Editing a nanobody against an antibiotic biosynthesis monooxygenase

Target, an antibiotic biosynthesis monooxygenase from Gammaproteobacteria: MAIGMIARIKIQEGKNDEFEAVFKKLEAAVAENEDGCNFYSCHRTEDPNVYVVLEQYKDGDAMAAHGKSDHFRTFGREMGAFMDGRPDLEQLTSIS

Starting nanobody, numbered sequentially rather than by an antibody scheme: EVQLVESGGGLVQAGGSLRLSCVASGIILDGPEIAWYRQPPGNERDWVATIYYDIPFYADSVKGRFTVSRDNAKNTLYLQMNSLEPEDTATYYCWDQLHQIWGQGTLVTVSS

Folding the sequences together gives this model.
């Protein structure tokens, strides 16, 4: 069964352009390099300081590979500079 | 058997240090969030520190005094606690978000 993830990320005030620019690079790298990731997409919310990332991995090994990837370590570290506290994570299991 | 086992708790005087360990068996600690929580006597469980992938986050009350880290080769999460205060007295729990499991806890008592 696939593993879904909702990540709610609060950012520091005024850092939207920087955060989005880095996240677009990360999205492109995930799409290019992670065969085990079905989708990985960052969304704006009604709160301008909160983003939601929708993710799905084929299994737990694919999710672990995402976190270990060079592109995530690089861009994830860059995004960390713009975050305001730890993300709020909700893990989901696909019905199929 | 899948479990998280905390150790390293004990009695320590204020200003002292302790290092807690959380060893995982039956699973690998390689998910998005692995965390330390604590439950003071008679109170609810409070968040202490998280490793989100490779990024550490800390509760304001412990920032600068506590350091969270992990050793992937040993499948172990650590919490280095320095400059301990009586308010740090609690049972400390390890939590793995990917597998939604808690350890059984290790008691830390800080005396004045």
């Amino acid at each position: 069964m696939a593993i879904g993830m909702i990540a709610r990320i609060k950012i520091q005030e005024g850092k939207n352009d920087e955060f989005e620019a880095v996240f677009k690079k990360l999205e492109a790298a995930v799409a290019e390099n992670e065969d085990g990731c079905n989708f990985y997409s960052c969304h704006r919310t009604e709160d301008p300081n909160v983003y939601v990332v929708l993710e799905q991995y084929k299994d737990g090994d694919a999710m672990a590979a995402h976190g270990k990837s060079d592109h995530f370590r690089t861009f994830g570290r860059e995004m960390g500079a713009f975050m305001d506290g730890r993300p709020d994570l909700e893990q989901l299991t696909s019905i199929s | 058997e899948v479990q998280l086992v905390e150790s390293g708790g004990g009695l320590v005087q204020a200003g002292g240090s302790l290092r807690l360990s959380c060893v995982a068996s039956g699973i690998i600690l390689d998910g998005p969030e692995i965390a330390w929580y604590r439950q003071p006597p008679g109170n609810e469980r409070d968040w202490v520190a998280t490793i989100y992938y490779d990024i550490p986050f800390y509760a304001d009350s412990v920032k600068g005094r506590f350091t969270v880290s992990r050793d992937n080769a040993k499948n172990t999460l650590y919490l280095q606690m320095n400059s301990l205060e009586p308010e740090d007295t609690a049972t400390y729990y390890c939590w793995d978000q990917l597998h939604q499991i808690w350890g059984q806890g290790t008691l830390v008592t800080v005396s004045s």

All structures and binding outcomes here were predicted by computer, and none was tested by experiment.

1. The first mutant was Phe57→Asp + Leu98→Ser. The binder's Phe57, in CDR2, lay against a target loop at Met83, Gly85, Arg86 and Pro87. Its Leu98, in CDR3, touched target Met63 and made a backbone hydrogen bond to target Gln91. The prediction: a far worse binder. No reliable bound arrangement emerged. Trading hydrophobic side chains for small polar ones probably removed essential packing, though the two edits could not be judged separately. The starting sequence remained the working design.

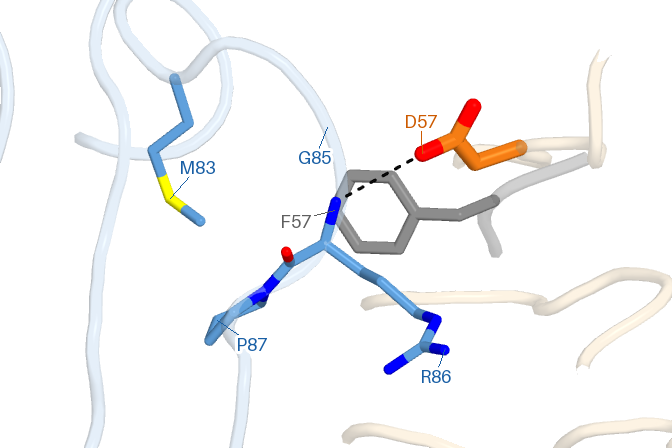
Phe57→Asp beside target Met83, Gly85, Arg86 and Pro87, with the old side chain gray, the new one orange and target residues blue. Throughout, dashed lines are the polar contacts of just the one model drawn; the text counts only contacts that most of the models share.

2. Tyr52→Gly removed a CDR2 ring that rested on target Met83, Pro87 and Leu89. With this edit adopted, the target was expected to be held far more weakly. Gly52 kept no lasting contact, and binder Thr50 left target Arg86. Binder Tyr53 gained a hydrogen bond to the backbone of target Met63, and binder Ile55 met target Gly76, but these apparently could not compensate for uncovering a hydrophobic patch.

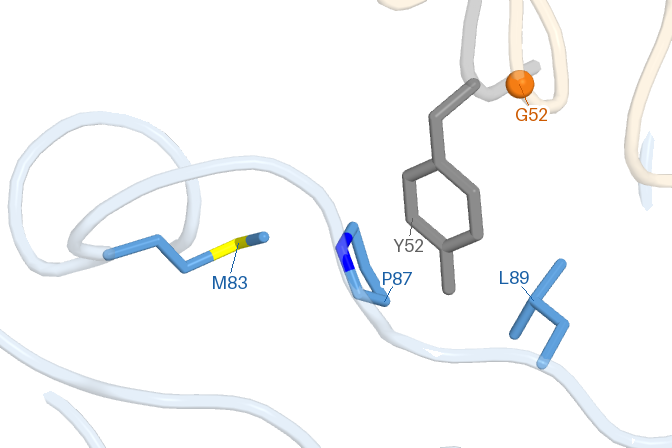
Tyr52→Gly beside target Met83, Pro87 and Leu89.

3. Asp54→Gly + Ile55→Asn altered the part of CDR2 facing a helical surface. Asp54 had formed a salt bridge with target Arg73, while Ile55 only grazed target Gly76 and Gly80. Introducing the pair brought a steep decline in predicted binding. Gly54 had no stable partner, although Asn55 touched Gly80 and hydrogen-bonded to the Gly76 backbone. Binder Tyr37 gained a hydrogen bond to target Arg86, but the Leu98 backbone bond and the salt bridge from binder Asp30 to target Lys68 disappeared. Such distant changes suggested that the whole binder had shifted.

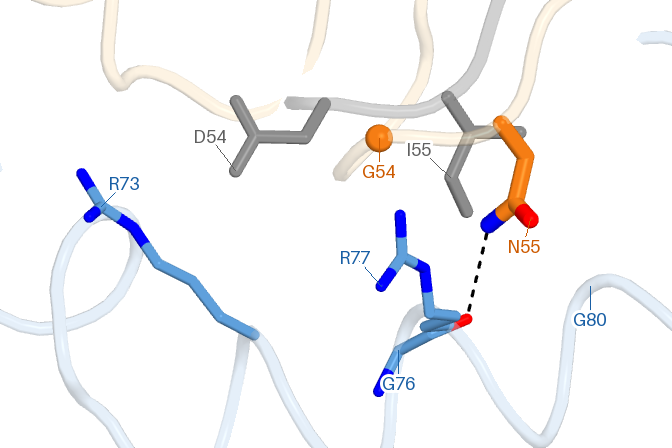
Asp54→Gly + Ile55→Asn beside target Arg73, Gly76, Arg77 and Gly80.

4. Tyr52→Leu + Tyr53→Thr replaced neighbouring CDR2 rings, the first lying on target Met83, Pro87 and Leu89, the second on target Gly67 and Phe72. The computed result: a worse binder. Leu52 retained only Pro87, and Thr53 met Phe72 and Arg73. Binder Asp54 switched its salt bridge from target Arg73 to Arg77, while binder Glu33 and Gln100 reached target Leu89 and Gln91, respectively. The smaller side chains probably filled the space less completely than the rings.

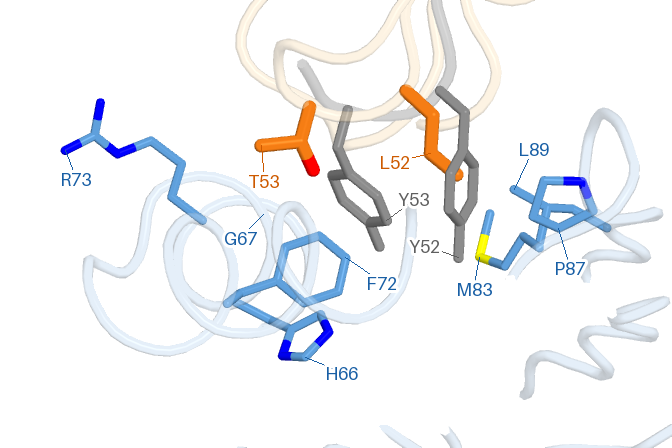
Tyr52→Leu + Tyr53→Thr beside target Gly67, Phe72, Arg73, Met83, Pro87 and Leu89.

5. Phe57→Asp was next made alone, replacing the ring that covered the target loop from Met83 to Pro87. The mutant was predicted to hold the target far more weakly. Again the binder could not be placed with confidence, so this edit was sufficient for a loss like that in mutant 1. Although aspartate might in principle pair with target Arg86, the site seemed to need nonpolar contact more than a complementary charge.

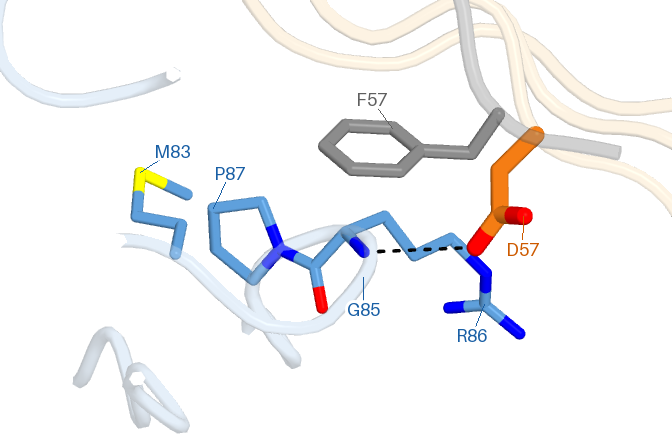
Phe57→Asp beside target Met83, Gly85, Arg86 and Pro87.

6. Phe57→His set a smaller, more polar ring against the same target loop. This edit produced a large fall in modelled binding. His57 touched Gly85 and Arg86 and hydrogen-bonded to the Arg86 backbone, but no longer reached Met83 or Pro87. Aromatic character was evidently not enough, and the new bond probably failed to repay the lost hydrophobic contact.

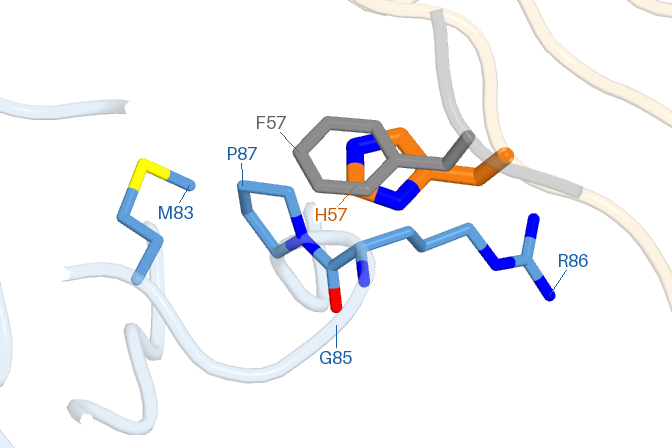
Phe57→His beside target Met83, Gly85, Arg86 and Pro87.

7. Tyr52→Ser + Phe57→Pro changed both binder rings that shared target Met83 and Pro87. The forecast: a much worse binder. The model gave no dependable position for the nanobody. Serine and proline were probably too short to cover this surface, and proline may also have strained the binder's backbone.

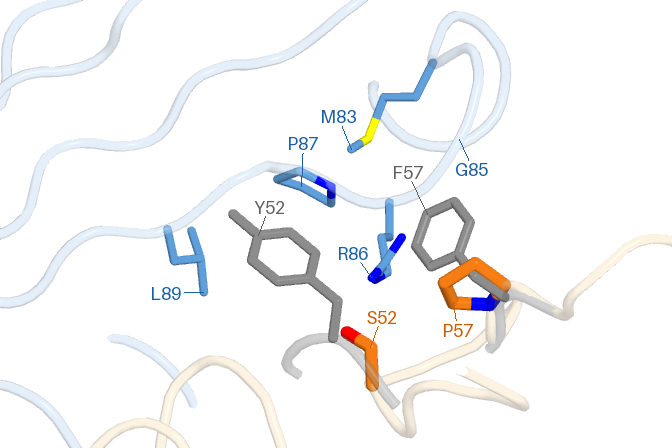
Tyr52→Ser + Phe57→Pro, laid onto the earlier design's pose, beside target Met83, Gly85, Arg86, Pro87 and Leu89.

8. Tyr52→Ile + Phe57→Glu revisited those rings, which together spanned the target from Met83 to Leu89. Were the pair adopted, the predicted hold on the target would be far weaker. Once more, the bound arrangement was uncertain. Glutamate plausibly shared aspartate's difficulty in a nonpolar site, but the effect of isoleucine could not be separated. The working design was still the starting sequence.

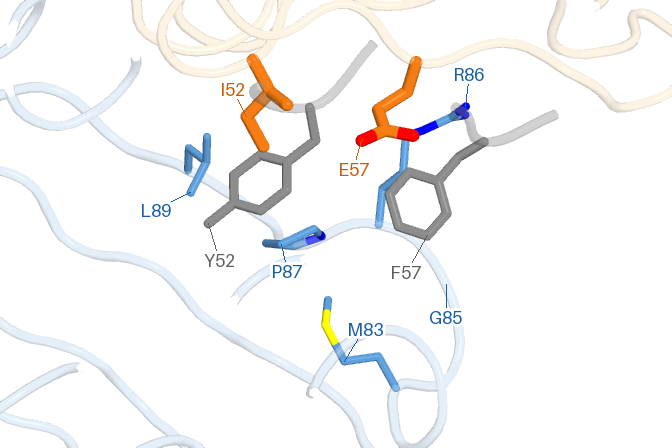
Tyr52→Ile + Phe57→Glu beside target Met83, Gly85, Arg86, Pro87 and Leu89.

9. Leu98→Phe enlarged the CDR3 residue that touched target Met63 and bonded through its backbone to target Gln91. Introducing it gave an improvement in predicted binding. Phe98 kept both interactions and added packing against target Ile3, Gly60 and Gln91. The ring probably filled room between helix and strands that leucine had left empty. This mutant became the working design.

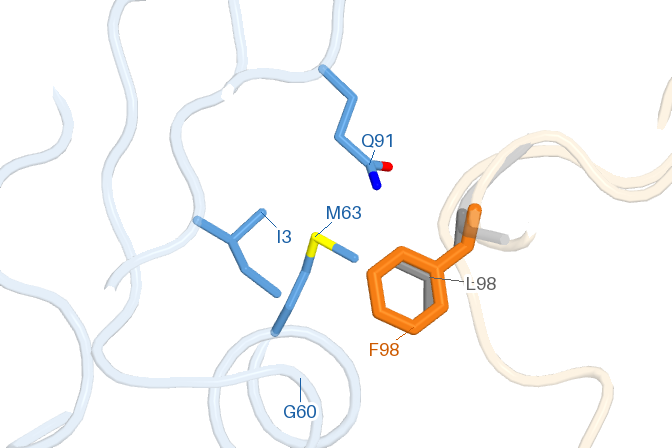
Leu98→Phe beside target Ile3, Gly60, Met63 and Gln91.

10. Asp54→Phe replaced the CDR2 residue that formed the salt bridge with target Arg73. The prediction: a better binder. Phe54 lay along the target helix at Phe72, Arg73, Gly76 and Arg77, although binder Gln97 lost contact with target Leu89. Glycine leaves room on a helix surface, and arginine can lie against an aromatic face, so this broad contact probably outweighed an exposed ion pair. The edit joined Phe98 in the working design.

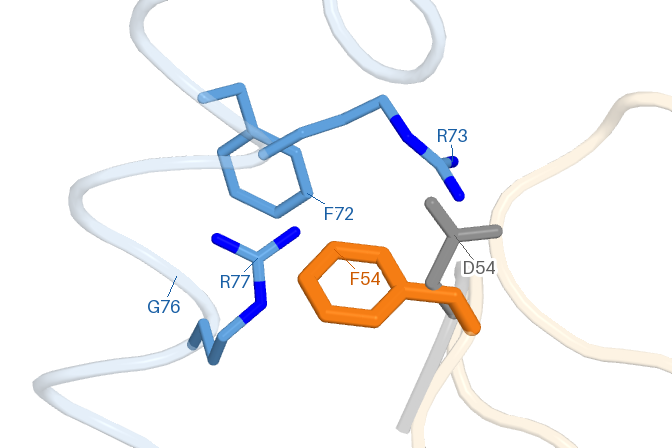
Asp54→Phe beside target Phe72, Arg73, Gly76 and Arg77.

11. Phe57→Met put a flexible side chain where the ring had covered target Met83, Gly85, Arg86 and Pro87. With it, the target was expected to be held about equally tightly. Met57 kept all of these but Met83. Target Arg86 lost binder Thr50 but gained a salt bridge with binder Glu33 and a hydrogen bond with binder Tyr37, and binder Gln97 regained target Leu89. A sizeable nonpolar chain, perhaps helped by these adjustments, could apparently stand in for the ring. The working design kept Phe57.

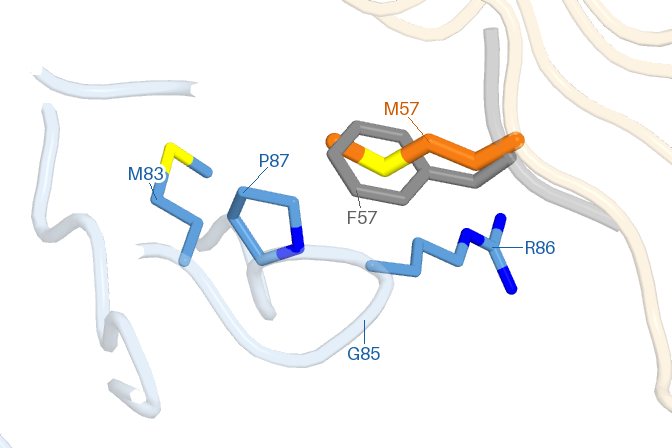
Phe57→Met beside target Met83, Gly85, Arg86 and Pro87.

12. Phe57→Tyr added a hydroxyl to the ring lying on that target loop. The edit brought a decline in computed binding. Tyr57 still met Gly85, Arg86 and Pro87, and binder Glu33 formed a salt bridge with Arg86, but both Tyr57 and binder Tyr52 were out of contact with target Met83. The hydroxyl may have been awkward to accommodate, unsettling the neighbouring ring as well.

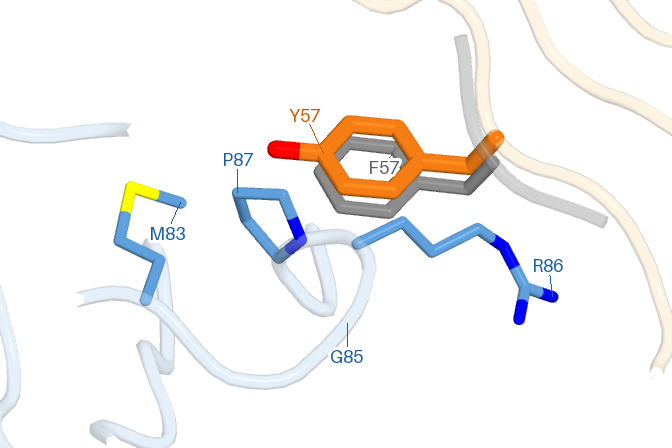
Phe57→Tyr beside target Met83, Gly85, Arg86 and Pro87.

13. Glu33→Val changed a CDR1 residue that only brushed target Arg86 and Leu89. The modelled outcome: a worse binder. Val33 settled against Leu89, and binder Gln97 traded its hydrogen bond with target Gln91 for one to the Leu89 backbone. Binder Asp30 and Tyr52 lost target Ala64 and Met83, respectively. The local gain seemed to have cost a better fit elsewhere.

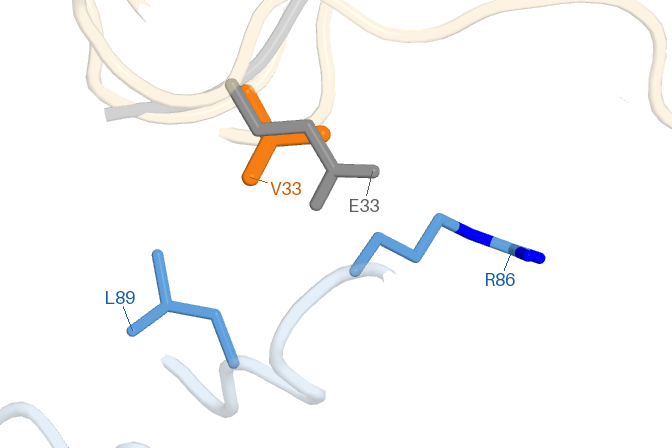
Glu33→Val beside target Arg86 and Leu89.

14. Phe57→His + Gln97→Phe altered both the ring on the target loop and the CDR3 glutamine that hydrogen-bonded to target Gln91. Together, the edits were predicted to weaken the hold on the target. His57 touched Gly85, Arg86 and Pro87 and bonded to the backbones of Gly85 and Arg86. Phe97 spread over target Met5, Leu89, Glu90 and Gln91. Arg86 again exchanged binder Thr50 for Glu33 and Tyr37. Histidine's earlier showing made it a likely liability, but Phe97 was never tried alone.

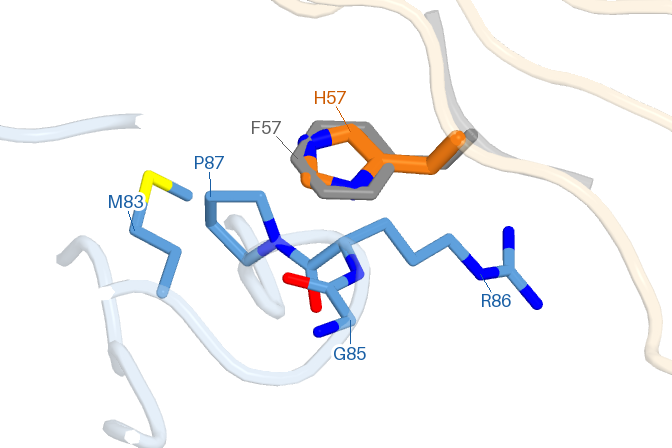
Phe57→His beside target Met83, Gly85, Arg86 and Pro87.

15. Gln97→Ile exchanged the binder's hydrogen-bond partner for target Gln91 for a branched, nonpolar residue. Introducing it caused a sharp drop in predicted binding. Ile97 made only glancing contact with target Leu89 and Gln91, while binder Glu33 came to rest on Leu89. Isoleucine apparently gave up the bond without supplying the broad packing seen with phenylalanine.

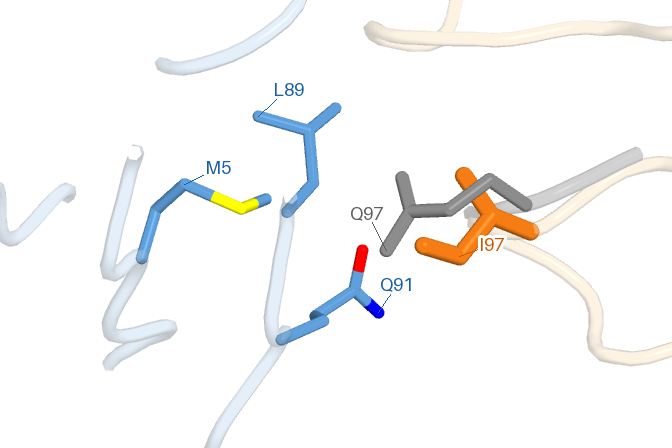
Gln97→Ile beside target Met5, Leu89 and Gln91.

16. Tyr52→Trp + Ile55→Leu changed the CDR2 ring on target Met83, Pro87 and Leu89, along with the residue skimming target Gly76 and Gly80. The prediction: a better binder. Trp52 kept Met83 and Pro87 and reached target Phe72 in place of Leu89, which binder Gln97 touched again. Leu55 remained as peripheral as isoleucine. The larger ring may have bridged the target's helix and loop, though neither edit was tested alone. Both entered the working design.

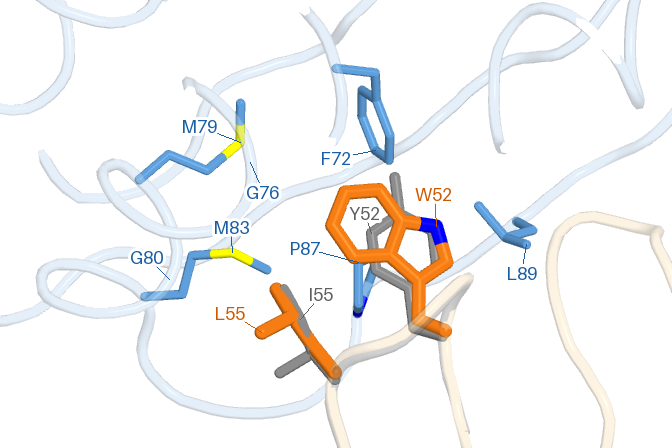
Tyr52→Trp + Ile55→Leu beside target Phe72, Gly76, Gly80, Met83, Pro87 and Leu89.

The best design overall carried Tyr52→Trp + Asp54→Phe + Ile55→Leu + Leu98→Phe. It had a confidently modelled interface and was predicted to bind far better than the starting nanobody.

Final sequence: EVQLVESGGGLVQAGGSLRLSCVASGIILDGPEIAWYRQPPGNERDWVATIWYFLPFYADSVKGRFTVSRDNAKNTLYLQMNSLEPEDTATYYCWDQFHQIWGQGTLVTVSS

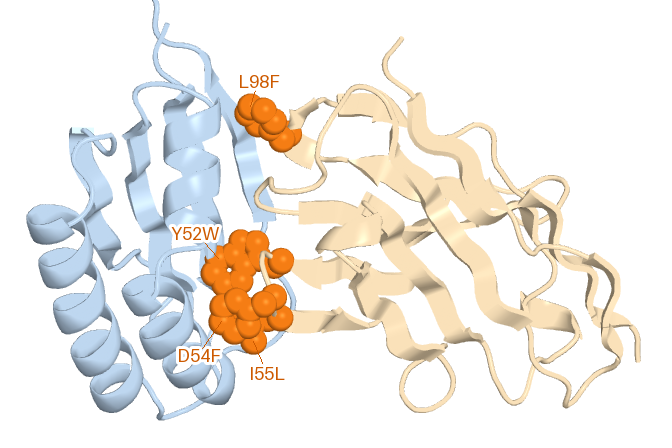
The whole final complex, with the target pale blue, the binder pale orange and the side chains that differ from the start as orange spheres.

For this target, the predictions favored large hydrophobic side chains at four binder positions. These were tryptophan at 52, tested alongside Leu55, against target Phe72, Met83 and Pro87; phenylalanine at 54 along the helix from Phe72 to Arg77; phenylalanine or methionine at 57 on the loop around Arg86; and phenylalanine at 98 against Ile3, Met63 and Gln91.

Around that core, the favored design kept binder Tyr53 on target Gly67 and Phe72, binder Pro32 on target Met63, and binder Trp47 and Thr50 on target Arg86. Its polar links ran from binder Asp30 to target Lys68, and from binder Gln97 and the Phe98 backbone to target Gln91. Of these supporting residues, only Gln97 was changed on its own.

The predictions argued against shrinking position 52, placing a charged or polar group at 57, and substituting valine at 33 or isoleucine at 97. Extra hydrogen bonds and salt bridges did not rescue mutants that lost packing. Even beside the target's arginines, a well-fitted nonpolar side chain was favored over an opposite charge.